# Tuning a minibinder against citrate lyase holo-[acyl-carrier protein] synthase

Our target is citrate lyase holo-[acyl-carrier protein] synthase from Globicatella.

Target sequence: MSNSQVFDGESVTLLEMLQAREERQELQRNIFLKAPQGTLLYITMNIPGEIKNSKILKRVFECELNSLQRKFSKETILTRFVSNKTGNEAYILLSINPVLLKKRLIKYEEESQLGRLLDLDVHYKNKENIFQISRTEIGYPPRKCFLCDNIAKECGRSRSHSLDDIRLYISKKVLNYLEENSN

Starting binder: QERDEIREEVRRIIRRLFKEMGISEEEYRRYEEELLNYAMRAYEKEFYLGSIRELDEAIRKYILKLARRQ

The structures and binding effects here are all model predictions, and experiments might tell a different story.

## 1. Y43W/K45Y/Y48M/R53A

We start with four binder mutations. Y43 rests on target L14 and L18, K45 hydrogen-bonds to the target's R157 backbone, Y48 touches target G49, R159 and L163, and R53 pairs with target D119 and D121.

This candidate comes out behind in the prediction, so the starting design remains our reference. W43 and Y45 keep similar contacts, but M48 loses R159 and L163, and A53 gives up both salt bridges, a plausible cost.

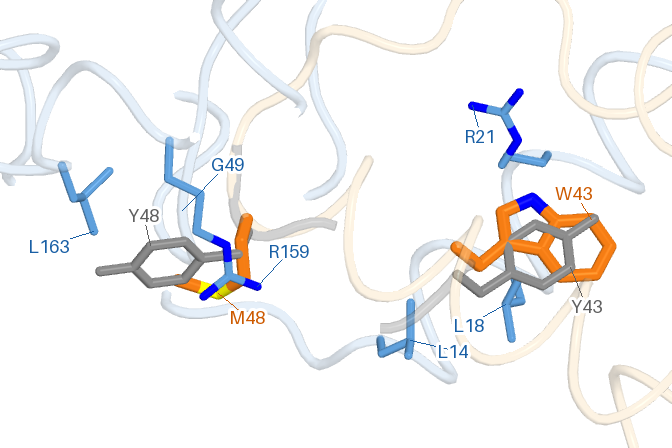
Y48M and Y43W near target L14, L18 and G49, with old side chains gray, new ones orange and target residues blue. These views use one predicted model apiece and draw its polar contacts as dashes; the text follows the consensus of the predictions, so the two can differ.

## 2. I6D/L49Q

Binder I6 nestles against target L14 and L15, while L49 leans on target R159.

The prediction puts this pair far behind, with no reliable binding pose. A charged aspartate probably suits those leucines poorly, though Q49 may contribute.

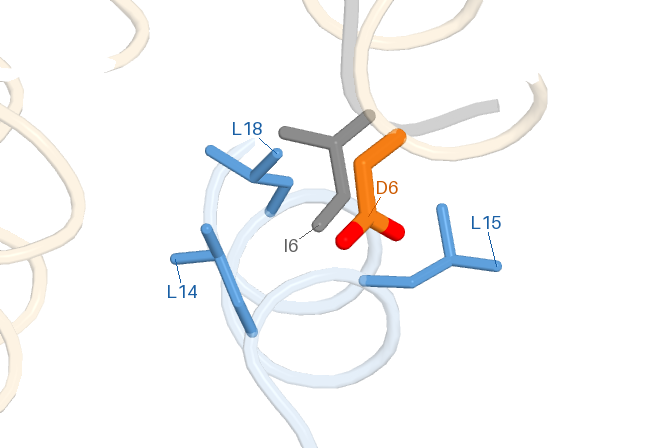
I6D beside target L14, L15 and L18.

## 3. E44Y/F47D/R53A/E54Q

Binder F47 contacts target V12, T13, L14, M17, E50 and K52. E44 touches target L14, R53 holds the two aspartates, and E54 grazes target K153.

Far behind in the prediction, this candidate finds no convincing placement. Trading a well-surrounded ring for a charge is my main suspect among the four.

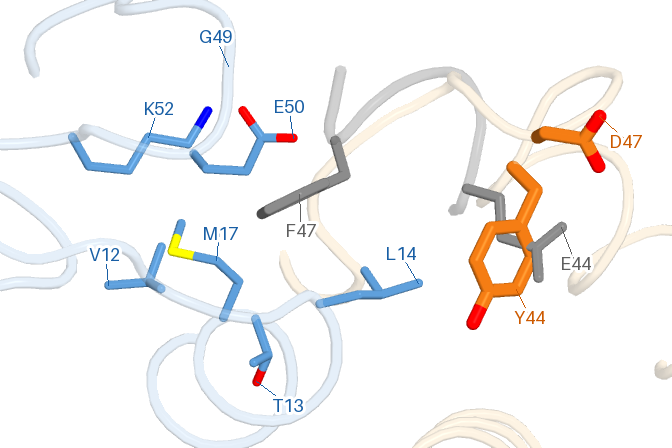
F47D and E44Y, overlaid on the earlier pose, near target V12, L14 and M17.

## 4. E5R/E44P/L49Y

Binder E5, E44 and L49 lie against target L15, L14 and R159, respectively.

The trio comes out far ahead in the prediction and becomes the reference. Each new residue keeps its predecessor's partner, and binder R16 gains a hydrogen bond to target Q25. Tyrosine may offer R159 a broader surface, but the contacts hardly explain so large a gain.

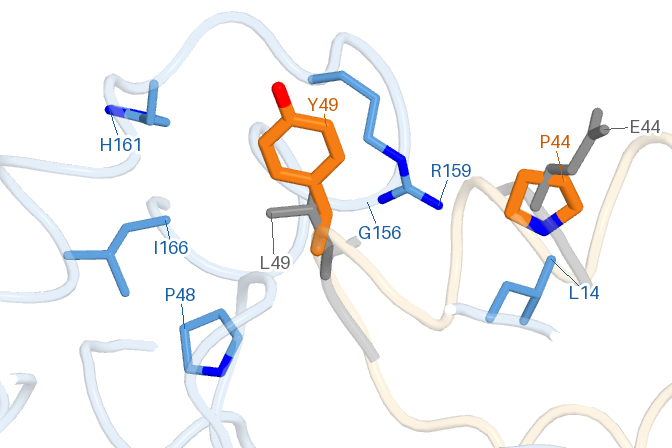
L49Y and E44P near target R159 and L14.

## 5. E2K/F47I/E54Q

Binder E2 skims target T13 and L15, F47 occupies its largely nonpolar patch, and E54 now pairs with target R143.

Here the prediction falls far behind the reference, and the pose is uncertain. Isoleucine may not fill the ring's space, and glutamine cannot keep the salt bridge.

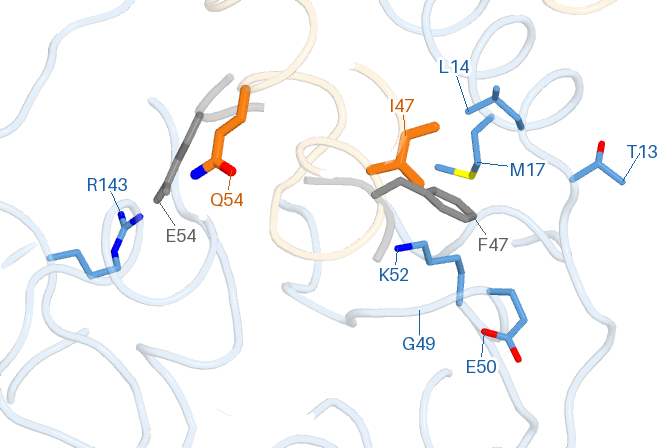
F47I and E54Q near target L14, M17 and R143.

## 6. R16F/R53K/E54D

All three binder residues form salt bridges: R16 with target E22, R53 with D119 and D121, and E54 with R143.

The result is far behind in the prediction. K53 keeps both bridges and adds target Y42 and T44, but the E22 and R143 pairings vanish. Shorter D54 still sits near like-charged D119, perhaps leaving repulsion without compensation.

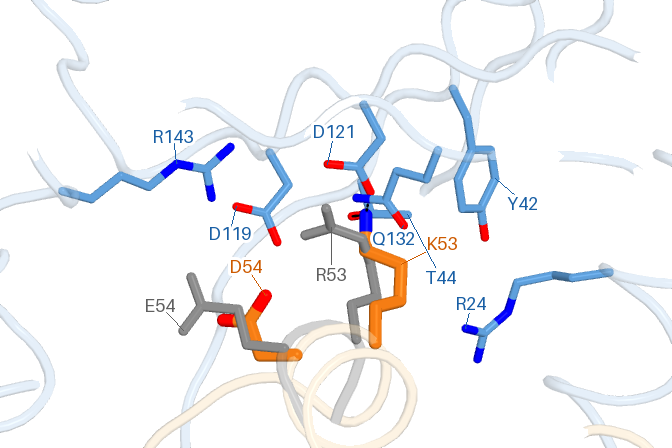
R53K and E54D near target D119, D121 and R143.

## 7. I6Y/R16S/D56R

Binder I6 sits on target L14 and L15, R16 reaches target E22 and Q25, and D56 pairs with target R21.

This set lands far behind in the prediction, without a trustworthy pose. Arginine at 56 would face another positive charge, one of several possible causes.

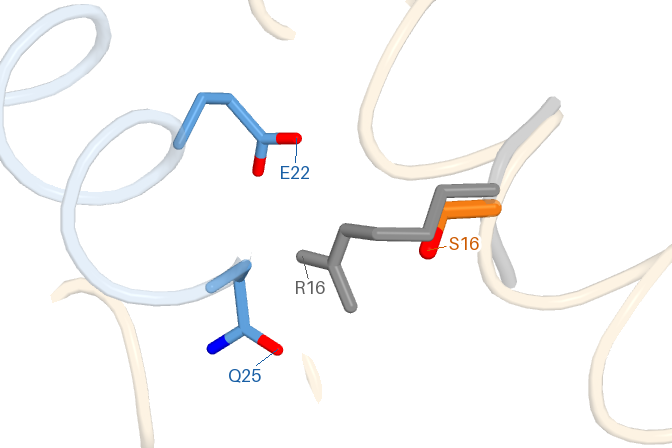
R16S, overlaid on the earlier pose, beside target E22 and Q25.

## 8. I13K/E20L/Y43L/R53Y

Binder I13 and Y43 both touch target L18, E20 brushes target Q25 and N129, and R53 bridges the aspartates.

The prediction leaves this candidate far behind, its placement unresolved. It plausibly weakens nonpolar packing and charge pairing at once.

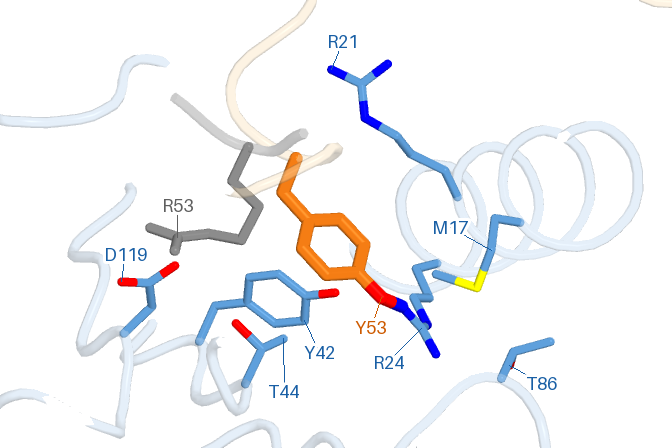
R53Y near target Y42, T44 and D119.

## 9. E46R/G50N

Binder E46 has no consistent target partner, and G50 only just reaches target N46.

These mutations come out far behind in the prediction, with no dependable pose. Existing contacts don't explain it; perhaps position 50 has little room for a side chain.

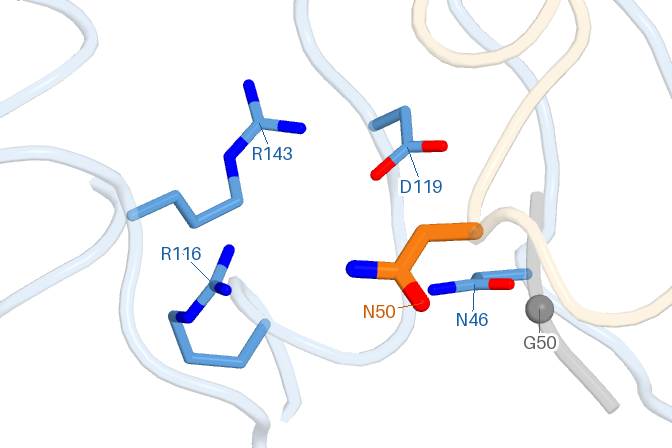
G50N, overlaid on the earlier pose, near target N46 and D119.

## 10. E9Q/Y48F

Binder E9 lies along target L15, L18 and Q19. Y48 touches target E50 and L163 and bonds to G49 through its backbone.

In the prediction, the pair finishes behind. Q9 keeps its neighbours and F48 keeps the backbone bond, but F48 trades E50 and L163 for packing against G49. Binder R16 also loses its bond to target Q25, and either loss could matter.

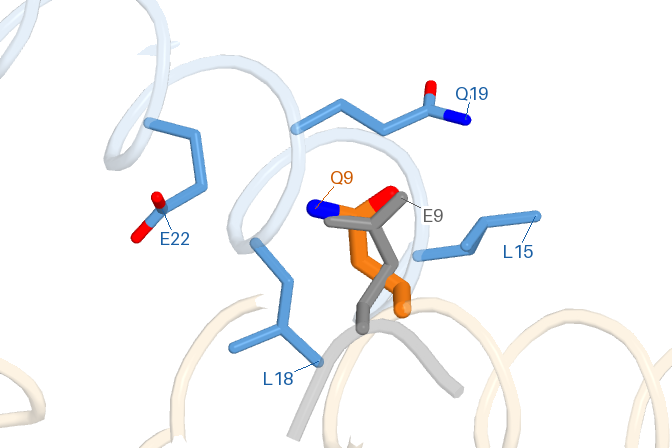
E9Q beside target L15, L18 and Q19.

## 11. F47K/R53M/D56A/E57F

Binder F47 covers target L14 and M17, R53 and D56 supply salt bridges, and E57 grazes target Q132.

We end up far behind in the prediction, with no credible pose. Removing the ring and three bridges together probably strips away too much support.

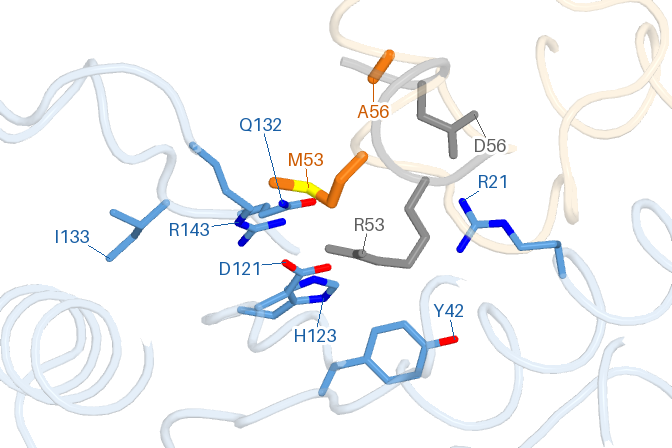
R53M and D56A, overlaid on the earlier pose, near target D121 and R21.

## 12. E8A/K45Y/Y48M/A58E

Binder E8 and A58 have no lasting target contacts. K45 now just brushes target R159, and Y48 meets target G49, E50 and L163.

This combination comes out ahead in the prediction, giving us a new reference. Y45 settles against R159, M48 keeps the G49 backbone bond, and E58 forms a salt bridge with target K153, a plausible benefit. K45Y and Y48M also appeared in the first candidate, so their accompanying mutations seem to matter.

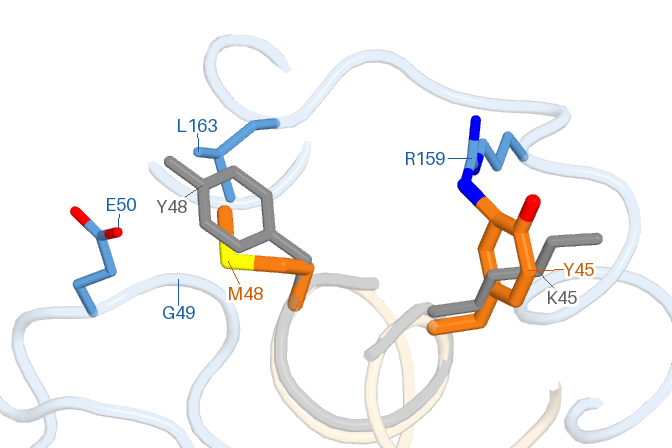
Y48M and K45Y near target G49, E50 and R159.

## 13. I6V/R16K/G22H/G50L

Binder I6 contacts the target leucines, R16 pairs with target E22, loop residue G22 has no steady partner, and G50 skims target N46.

The prediction places this one far behind. V6 and K16 retain their main contacts, though K16 approaches positively charged target R29. H22 and L50 gain almost nothing, so losing the small, flexible glycines may be the cost.

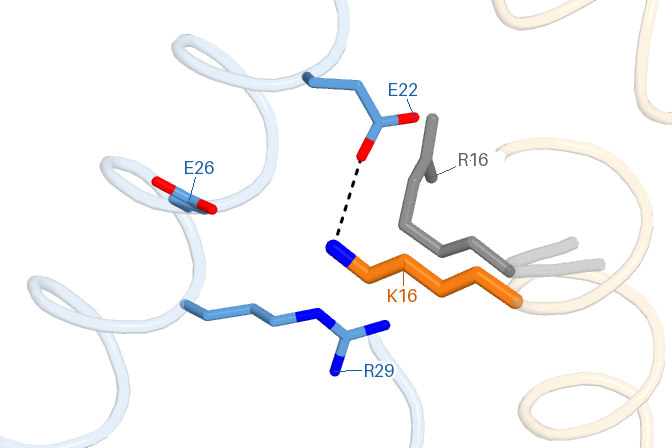
R16K near target E22 and R29, with the old binder overlaid on the new pose.

## 14. E20F/Y45D/R53V

Binder E20 lightly touches target Q25 and N129, Y45 rests on target R159, and R53 engages target Y42, T44 and D121.

With no firm pose, the candidate comes out far behind in the prediction. Valine offers neither arginine's reach nor its charge, though the other mutations may share responsibility.

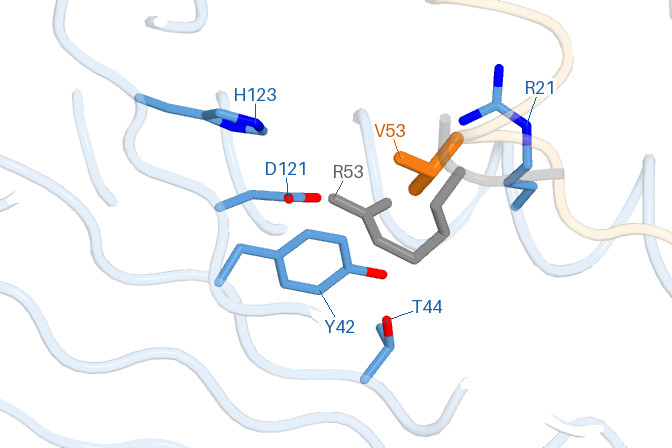
R53V, overlaid on the earlier pose, near target Y42, T44 and D121.

## 15. Y45W/M48Q/Y49F/E58K

Binder Y45 and Y49 both contact target R159, M48 lies against target G49 and E50, and E58 pairs with target K153.

Behind the reference is where the prediction puts this set. W45 shifts to target G156 and F49 to I166, while Q48 keeps only its backbone bond. Salt bridges from binder 58 and from binder E46 to target R157 disappear, likely adding to the cost.

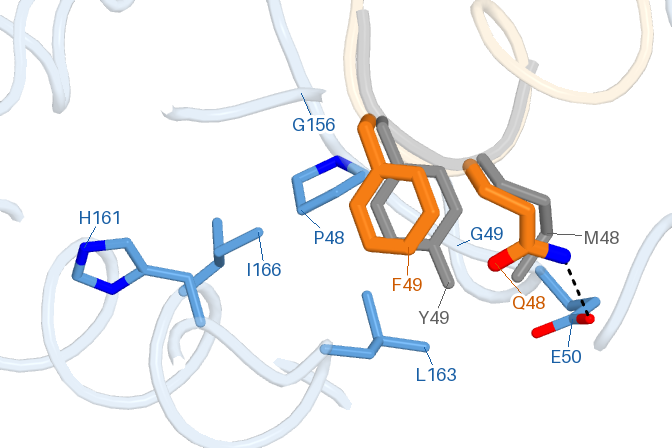
M48Q and Y49F near target G49, E50 and I166.

## 16. E9I/E57R

Binder E9 runs alongside target L15, L18 and Q19, and E57 scarcely reaches target Q132.

The pair comes out ahead in the prediction and becomes the reference. I9 contacts target L18 and E22, while R57 bridges to D119 and D121 despite nearby target R143. Binder R12 takes over the E22 salt bridge from R16. Both nonpolar packing and better charge matching could contribute.

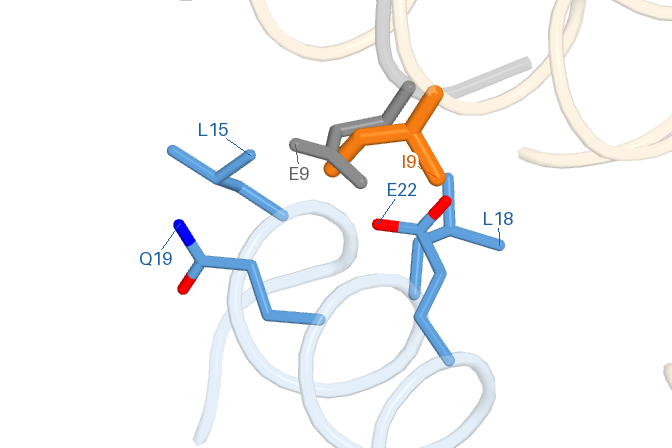
E9I beside target L18 and E22.

## What the predictions favor

The best design carries E5R/E8A/E9I/E44P/K45Y/Y48M/L49Y/E57R/A58E. It comes out far ahead of the start in the prediction, with a confidently modelled interface.

Final binder: QERDRIRAIVRRIIRRLFKEMGISEEEYRRYEEELLNYAMRAYPYEFMYGSIRELDREIRKYILKLARRQ

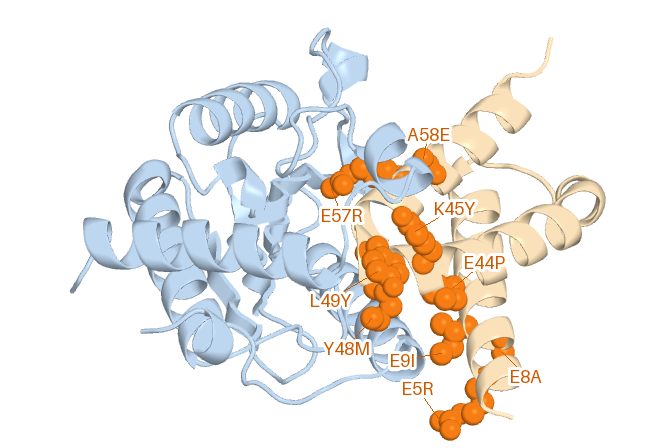
The final complex, with the target pale blue, the binder pale orange and changed side chains as orange spheres.

Every candidate combines mutations, so these preferences are inferences. The predictions favor nonpolar binder side chains at 6, 9, 43 and 44 against target L14, L15 and L18, with phenylalanine at 47 reaching V12, L14 and M17. They favor tyrosines at 45 and 49 near target R159 and L163, and a backbone bond from binder 48 to target G49.

For charges, they favor binder arginines at 53 and 57 facing target D119 and D121, and a positive partner for target E22. Acidic binder residues suit 54, 56 and 58, facing target R143, R21 and K153.

The things to avoid, on this predicted evidence, are replacing binder F47, putting a charge at 6, enlarging G50 and removing the positive charge at 53.